# A nanobody against an archaeal DUF91 domain-containing protein

A tyrosine on a helix near the N-terminus marks this site on the target, a DUF91 domain-containing protein from Archaea. In the starting model, side chains from two of the nanobody's binding loops (CDRs) gather around its ring. All structures and binding effects here are predictions, not experimental observations.

Target sequence, possibly a single domain of the protein: MNREKELLYRFIATKRIRGKWMREVPINRLNGKDPWENCLGFRIDAVCIALDGTLWLIEVKRELTRELLGQILTDSYLVHSKHRKAVIVDEVDQQMEEIFRHFDIEVFEV

Starting nanobody: QVQLVESGGGLVQPGGSLRLSCAASGFTLRKYLTYWVRQAPGKGPEWLSHMSEGTNETKYTDSVKGRFTISRDNAKNTLYLQMNSLKPDDTAVYYCVALDTNTLSFPYWGQGTQVTVSS

Predicted complex (target, then binder):
């Protein structure tokens, strides 16, 4: 099992966000059905429809990086429905965490 | 009815050994990703070890590597944690956790068993 799967499964097991979890979700699946819609073929590492109805878009990495920030912001831009953003990481740099939170991205260390 | 029940905790001297058991009912443990997790007073949960569903693939956190061994007896539907060379820092409540990686819903937790390592 690769490290990103390991982090995701550990986070799910914590029950910090409870709901219906799905992995490797194509963005067009979240935007409803349109045969001509093109979301650049992107997929999100994980999505959770929480018990309170909140749609969570989640990317998983070992650490907070500029690439991770770009990835989650791109996902968020392409998803039409109201949603929240989060990242799940192994290690947290405090300065990077402040940047992510500035963009309204929750940071979960597992 | 799904249930995980831990047992085998207790008081032990430093350097001693214990074997924890986690008996599962209501589901087949081999089909689940399983963990041992401990929580010491004043600390966050520590994810010690896991065993992947369907295989014998195991991983350990550095603090227990070489001292603790996770195993599963499929006939008894039971997960084990063999703990050797116990230290006072191992004092915690130990939980087993099971997650169905196909549905990713309803992670099951046992109620925990106390392990106390003290002279």
């Amino acid at each position: 099992m690769n490290r990103e799967k390991e982090l995701l499964y550990r986070f799910i097991a914590t029950k910090r966000i409870r709901g219906k979890w799905m992995r490797e979700v194509p963005i067009n699946r979240l935007n409803g059905k349109d045969p001509w819609e093109n979301c650049l073929g992107f997929r999100i590492d994980a999505v959770c429809i929480a018990l309170d109805g909140t749609l969570w878009l989640i990317e998983v990495k070992r650490e907070l990086t500029r690439e991770l920030l770009g990835q989650i912001l791109t996902d968020s831009y392409l998803v039409h429905s109201k949603h929240r953003k989060a990242v799940i990481v192994d290690e947290v740099d405090q300065q990077m965490e402040e940047i992510f939170r500035h963009f309204d991205i929750e940071v979960f260390e597992v | 009815q799904v249930q995980l029940v831990e047992s085998g905790g207790g008081l032990v001297q430093p350097g001693g050994s214990l074997r924890l058991s986690c008996a599962a009912s209501g589901f087949t443990l081999r089909k689940y990703l399983t963990y041992w997790v401990r929580q010491a007073p004043g600390k966050g949960p520590e994810w010690l070890s896991h065993m992947s569903e369907g295989t014998n693939e195991t991983k350990y956190t550095d603090s227990v590597k070489g001292r603790f061994t996770i195993s599963r007896d499929n006939a008894k539907n039971t997960l084990y944690l063999q703990m050797n060379s116990l230290k006072p820092d191992d004092t915690a409540v130990y939980y087993c956790v099971a997650l169905d990686t196909n549905t990713l819903s309803f992670p099951y937790w046992g109620q925990g068993t106390q392990v106390t390592v003290s002279s």

Numbering runs sequentially along each chain, without an antibody scheme. Every step makes its substitutions in the nanobody, starting from the best design so far.

## CDR3 and the target's Tyr9

Step 1 changes Thr101 to Trp and Pro107 to Tyr, both in CDR3. Thr101 rests against the target's Tyr9, while Pro107 meets target Ala13 and Lys15 and forms a backbone hydrogen bond with the lysine. Computed binding goes down sharply, and the model cannot place the variant reliably. Either large ring may crowd the interface.

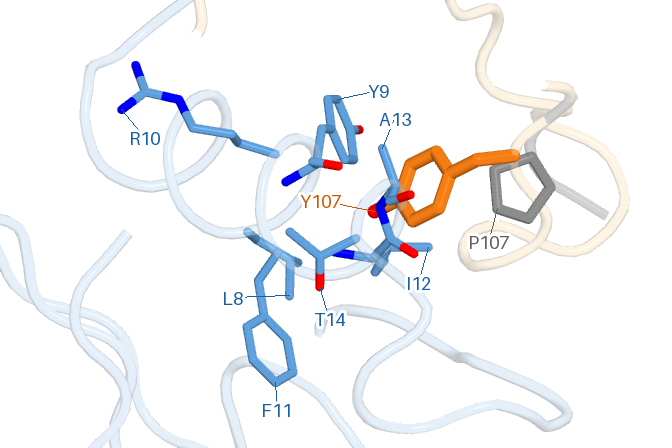
Pro107 to Tyr is overlaid on the earlier pose near target Tyr9, Ile12 and Ala13, with the old side chain gray, the new one orange and target residues blue. These views use one predicted model apiece and draw its polar contacts as dashes; only those that persist from model to model count as bonds in the text.

Step 2 changes Thr103 to Trp, at a CDR3 position that only grazes the target's Trp21. The substitution is expected to hurt. No dependable pose emerges, perhaps because the bulky side chain disturbs the loop.

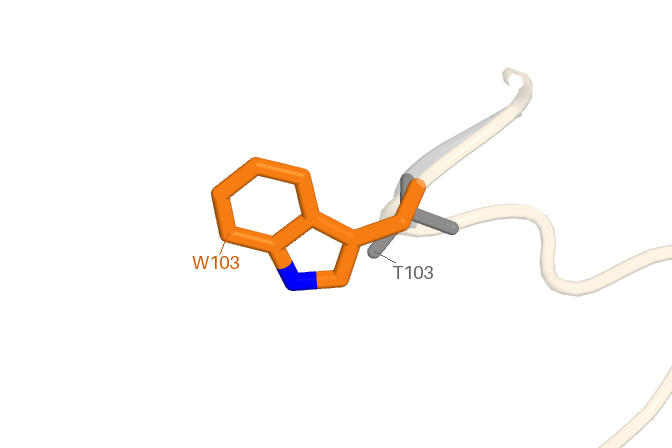
Thr103 to Trp is shown with no target residue close enough to draw.

Step 3 pairs Leu99 to Tyr with Pro107 to Tyr. CDR3's Leu99 lies against target Tyr9 and Ile12, and Pro107 against Ala13 and Lys15. By the model, this variant is far less likely to bind. Its placement is uncertain, and excess bulk at either position is a plausible cause.

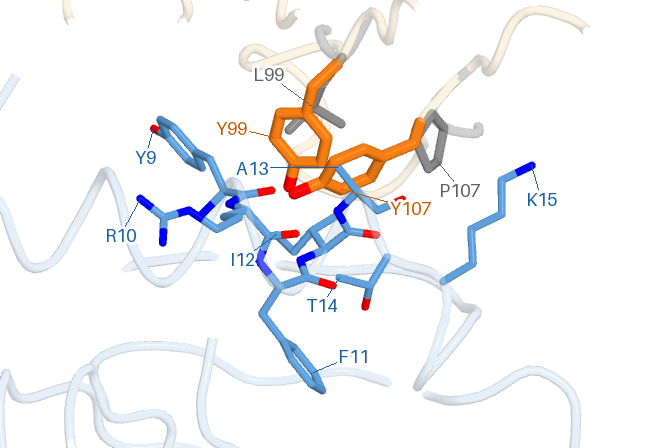
Leu99 to Tyr and Pro107 to Tyr are overlaid on the earlier pose beside target Tyr9 through Lys15.

Step 4 makes Leu33 to Ile and Leu99 to Ile. Both leucines touch the target's Tyr9, with Leu33 in CDR1 also reaching its Met1, and Leu99 its Ile12. The pair scores far below the starting design, with no clear pose. Isoleucine matches leucine in size but branches nearer the backbone, so shape probably matters at one or both sites.

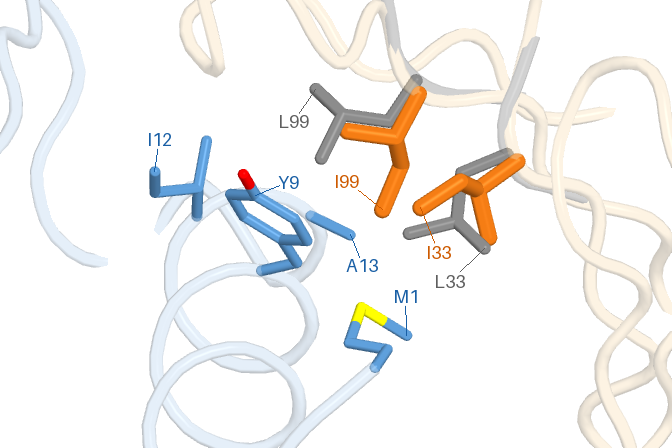
Leu33 to Ile and Leu99 to Ile are overlaid on the earlier pose near target Met1, Tyr9 and Ile12.

Step 5 combines Tyr35 to Asp with Thr101 to Asn. CDR1's Tyr35 brushes target Tyr9, Arg10 and Ala13, and Thr101 leans on the same Tyr9. Computed binding drops steeply, and the arrangement becomes uncertain. More polar side chains may be poor neighbors for the target's ring.

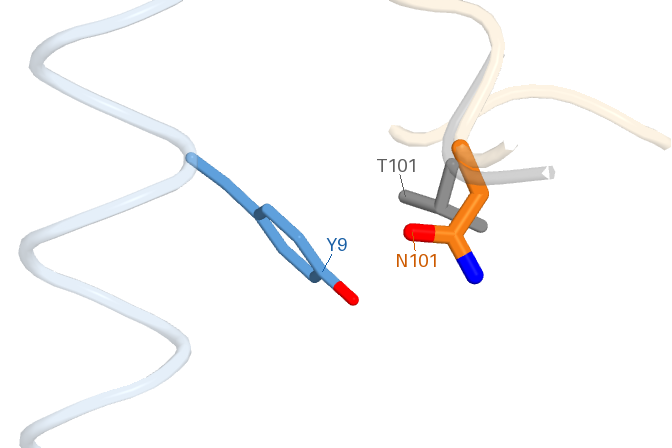
Thr101 to Asn is overlaid on the earlier pose next to target Tyr9.

## The target's N-terminal end and the surrounding loops

Step 6 changes Lys59 to Met in CDR2. The lysine lies along the target's Glu6 and forms a salt bridge with it. This substitution alone is expected to hurt greatly, and it leaves no reliable pose. Methionine keeps a long chain but has no charge, which suggests that the salt bridge matters.

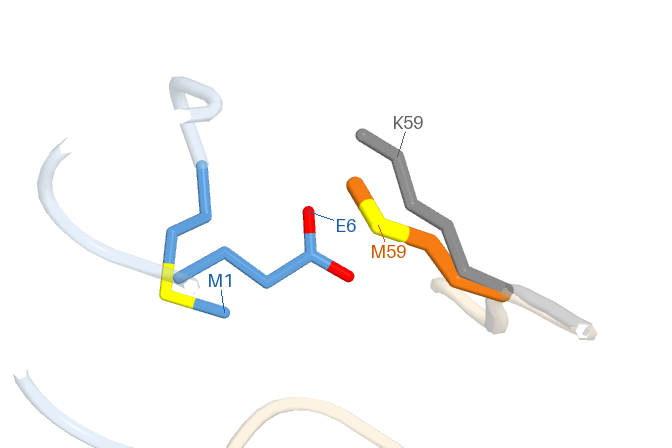
Lys59 to Met is overlaid on the earlier pose near target Met1 and Glu6.

Step 7 changes Arg30 to Gly, at a CDR1 position without lasting target contact. The variant is more likely to bind, by the model, and becomes the best design so far. Glycine makes no steady contact either, so the contacts do not explain the gain.

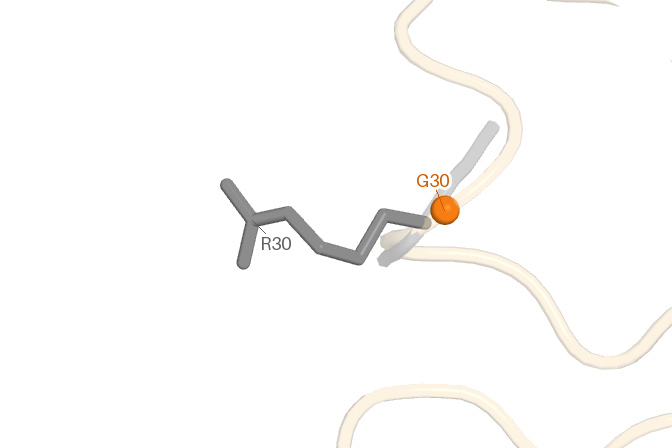
Arg30 to Gly is shown with no target residue within drawing range.

Step 8 makes Ser52 to Glu and Pro107 to Val. CDR2's Ser52 has no steady partner, while Pro107 touches target Ala13 and Lys15. Computed binding goes up, and both substitutions are carried forward. Glu52 now rests on the target's Met1 and hydrogen bonds to its backbone. Val107 keeps proline's contacts, including the backbone hydrogen bond, although Leu99 loses touch with target Ile12. The new hold on Met1 may help, as may valine's compact fit, but their effects cannot be separated.

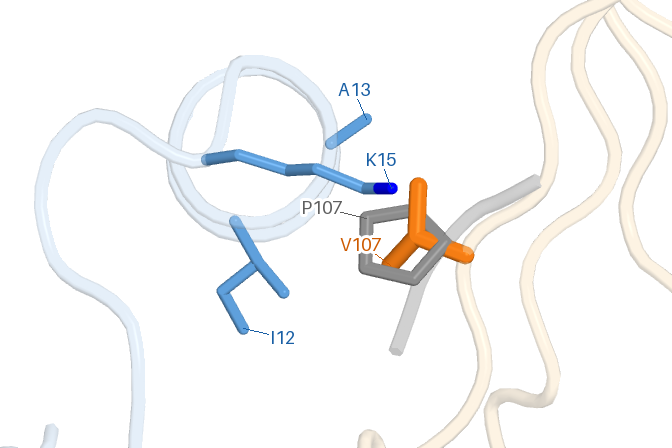
Pro107 to Val is shown with target Ile12, Ala13 and Lys15.

## The helix face and the neighboring strand

Step 9 changes Tyr35 to Arg, replacing a ring in light contact with target Tyr9 and Arg10. It scores far below the best design so far and cannot be placed with confidence. Repulsion from Arg10 is possible, but the variant carrying Asp here also fares poorly, so losing the ring may matter more.

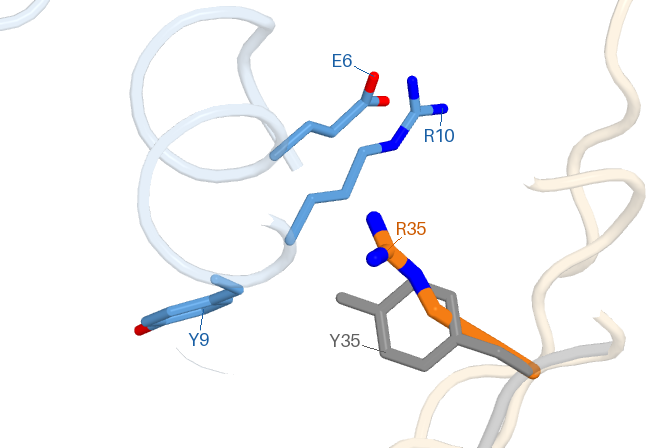
Tyr35 to Arg is overlaid on the earlier pose near target Glu6, Tyr9 and Arg10.

Step 10 pairs Leu33 to Phe with Leu104 to Met. Leu33 touches target Met1 and Tyr9, while CDR3's Leu104 spans the target's helix at Tyr9 and Ile12 and its strand at Trp21 and Arg23. The model finds binding much less likely and settles on no pose. Both replacements are hydrophobic, so that property alone seems insufficient.

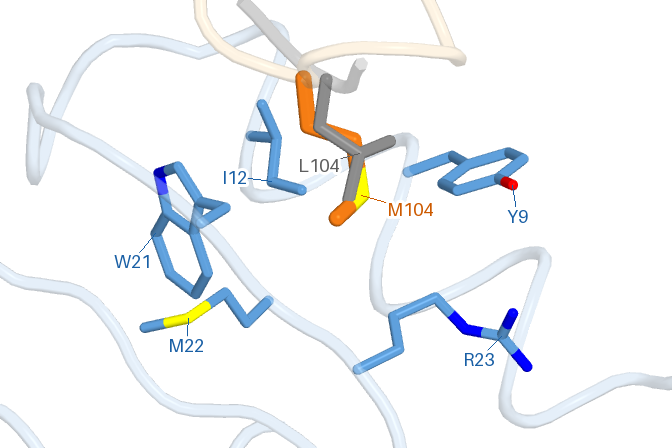
Leu104 to Met is shown among target Tyr9, Ile12, Trp21 and Arg23.

Step 11 makes Lys59 to Arg and Leu99 to Phe. Lys59 pairs with the target's Glu6 near its positively charged Arg3, and Leu99 touches its Tyr9. Computed binding goes far down, with no trustworthy pose. Since charge is preserved, the size or shape of either replacement is the likelier problem.

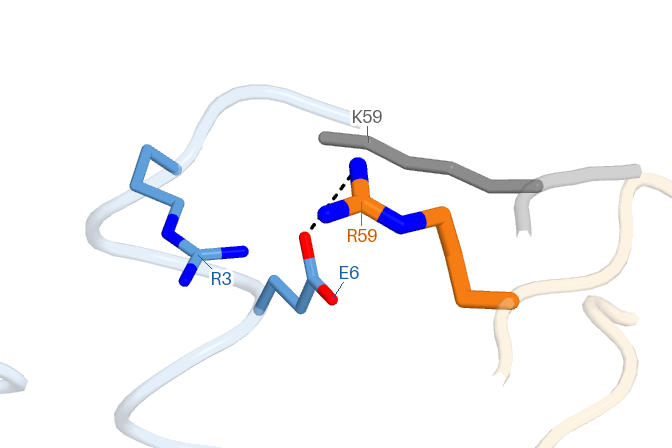
Lys59 to Arg is shown beside target Arg3 and Glu6.

Step 12 combines His50 to Trp with Leu104 to Val. CDR2's His50 sits against target Met1 and Glu6, and Leu104 against Tyr9, Ile12, Trp21 and Arg23. The pair is expected to hurt badly. Its contacts are uncertain, but tryptophan may overfill one space, or valine may fall short in the other.

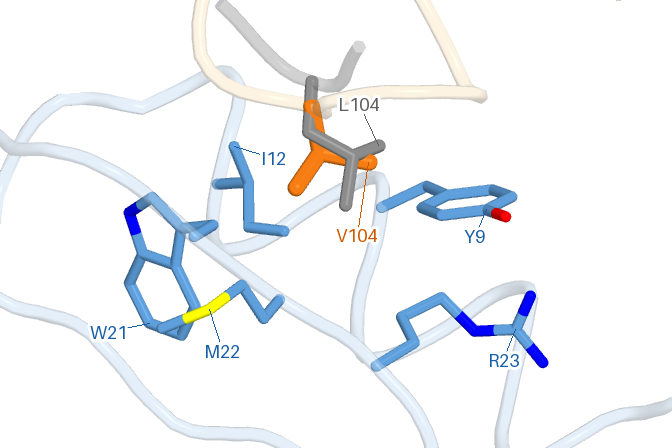
Leu104 to Val is shown with target Tyr9, Ile12, Trp21 and Arg23.

Step 13 changes Tyr35 to Val and Glu57 to Pro. Tyr35 skims target Tyr9 and Arg10, and CDR2's Glu57 now only grazes target Met1. The variant scores well below the best design so far and lacks a reliable pose. Such light contacts explain little, though either substitution might disturb the nanobody's own structure.

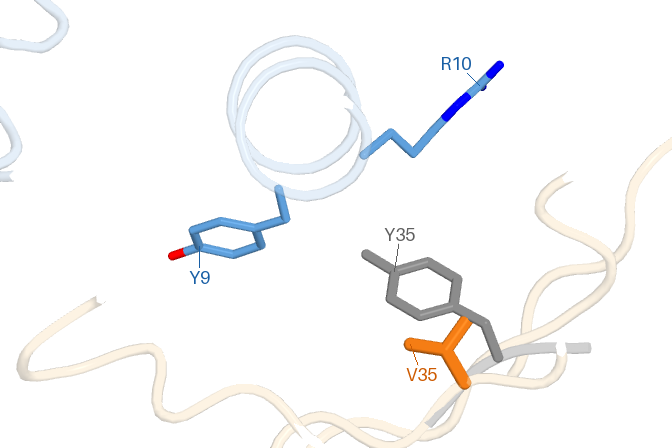
Tyr35 to Val is shown near target Tyr9 and Arg10.

Step 14 makes Leu104 to Gly and Val107 to Asp. Leu104 bridges the target's helix and strand, and Val107 meets its Ala13 and Lys15. Binding becomes far less likely by the model, which finds no clear placement. Glycine removes the bridging side chain, and aspartate may be costly to bury beside Ala13, even with a lysine nearby.

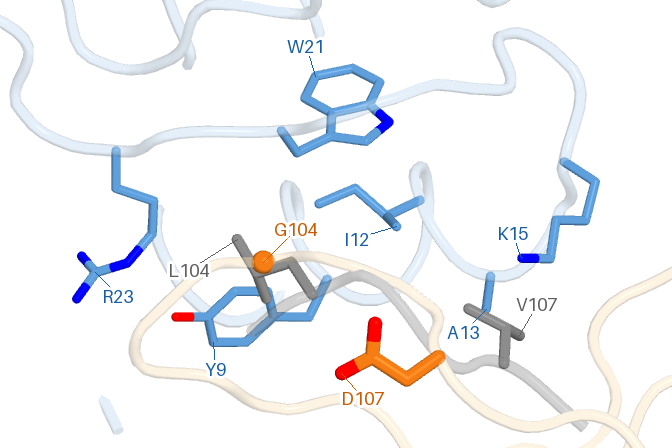
Leu104 to Gly and Val107 to Asp are shown with target Tyr9, Ile12, Ala13, Lys15, Trp21 and Arg23.

## CDR1 and CDR2 around the target's Met1 and Glu6

Step 15 changes Lys31 to Asp in CDR1 and Glu53 to Pro in CDR2, where neither residue touches the target consistently. The pair is expected to help and joins the best design so far. The new residues also lack steady contacts, so any effect through loop shape or charge distribution is conjecture.

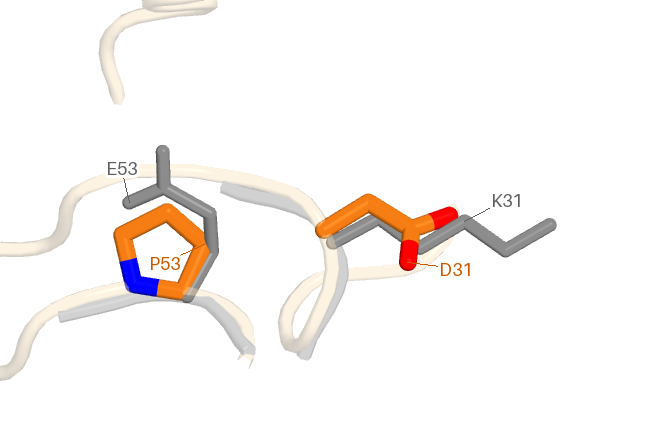
Lys31 to Asp and Glu53 to Pro are shown with no target residue near enough to draw.

Step 16 pairs Leu33 to Ile with Glu52 to Ser. Leu33 touches target Met1 and Tyr9, and Glu52 hydrogen bonds to the backbone of that methionine. Computed binding falls sharply. Ile33 keeps Met1 but loses Tyr9, and Ser52 hardly reaches Met1. Either loss could contribute, and a regained hydrogen bond from the nanobody's Glu57 to the Met1 backbone apparently cannot compensate.

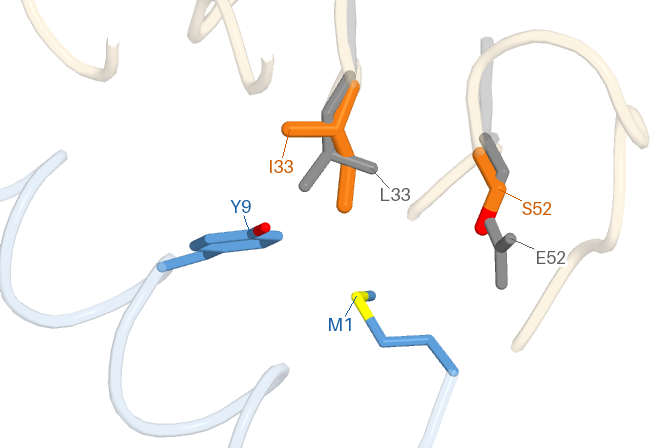
Leu33 to Ile and Glu52 to Ser are shown beside target Met1 and Tyr9.

Step 17 makes Lys59 to Arg and Leu99 to Ile, replacing partners of the target's Glu6 and Tyr9, respectively. It scores below the best design so far and is not kept. Ile99 touches target Tyr9 and Ile12, and the nanobody's Tyr35 gains contact with target Arg10. Arg59 retains the salt bridge but no longer lies along Glu6, and it approaches target Arg62 as well as Arg3. Repulsion may outweigh the added packing.

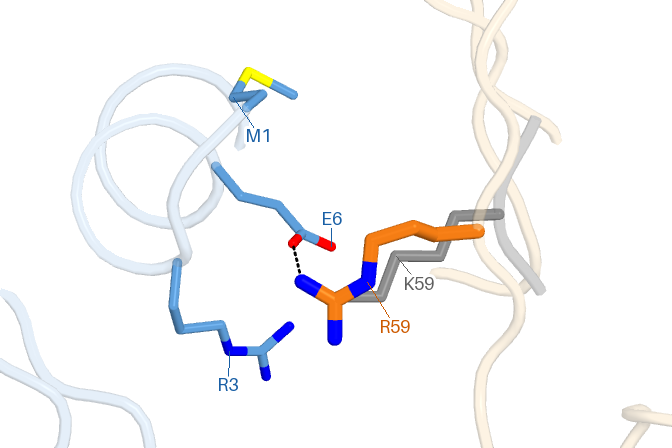
Lys59 to Arg is shown with target Met1, Arg3 and Glu6.

## The whole interface

The best design overall comes from step 15 and carries Arg30 to Gly, Lys31 to Asp, Ser52 to Glu, Glu53 to Pro and Pro107 to Val. By the model, it is far more likely to bind than the start, and its interface is confidently predicted.

Final nanobody: QVQLVESGGGLVQPGGSLRLSCAASGFTLGDYLTYWVRQAPGKGPEWLSHMEPGTNETKYTDSVKGRFTISRDNAKNTLYLQMNSLKPDDTAVYYCVALDTNTLSFVYWGQGTQVTVSS

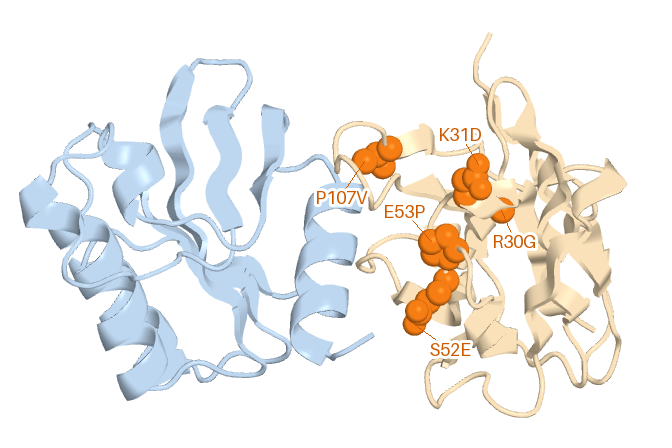
The final complex shows the target in pale blue and the nanobody in pale orange, with side chains that differ from the start as orange spheres.

The predictions favor a close, largely hydrophobic fit around the target's Tyr9, supplied by the nanobody's Leu33, Leu99, Thr101 and Leu104, with Leu104 also reaching the strand. At the target's N-terminal end, they favor Lys59 for the salt bridge to Glu6, with His50 beside it and Glu52 hydrogen bonding to the Met1 backbone. At the helix's other end, compact Val107 touches target Ile12, Ala13 and Lys15. The nanobody's framework adds Trp47 against target Arg10 and Ala13, and a hydrogen bond from Trp109 to the Ala13 backbone.

The predictions also favor Gly30 and the Asp31 and Pro53 pair, outside the contact surface. They disfavor Met at nanobody position 59, Arg at 35 and Trp at 103, each tested alone. Paired substitutions argue, less directly, against reshaping the three leucines, adding large rings at 50, 101 or 107, or placing a negative charge at 107.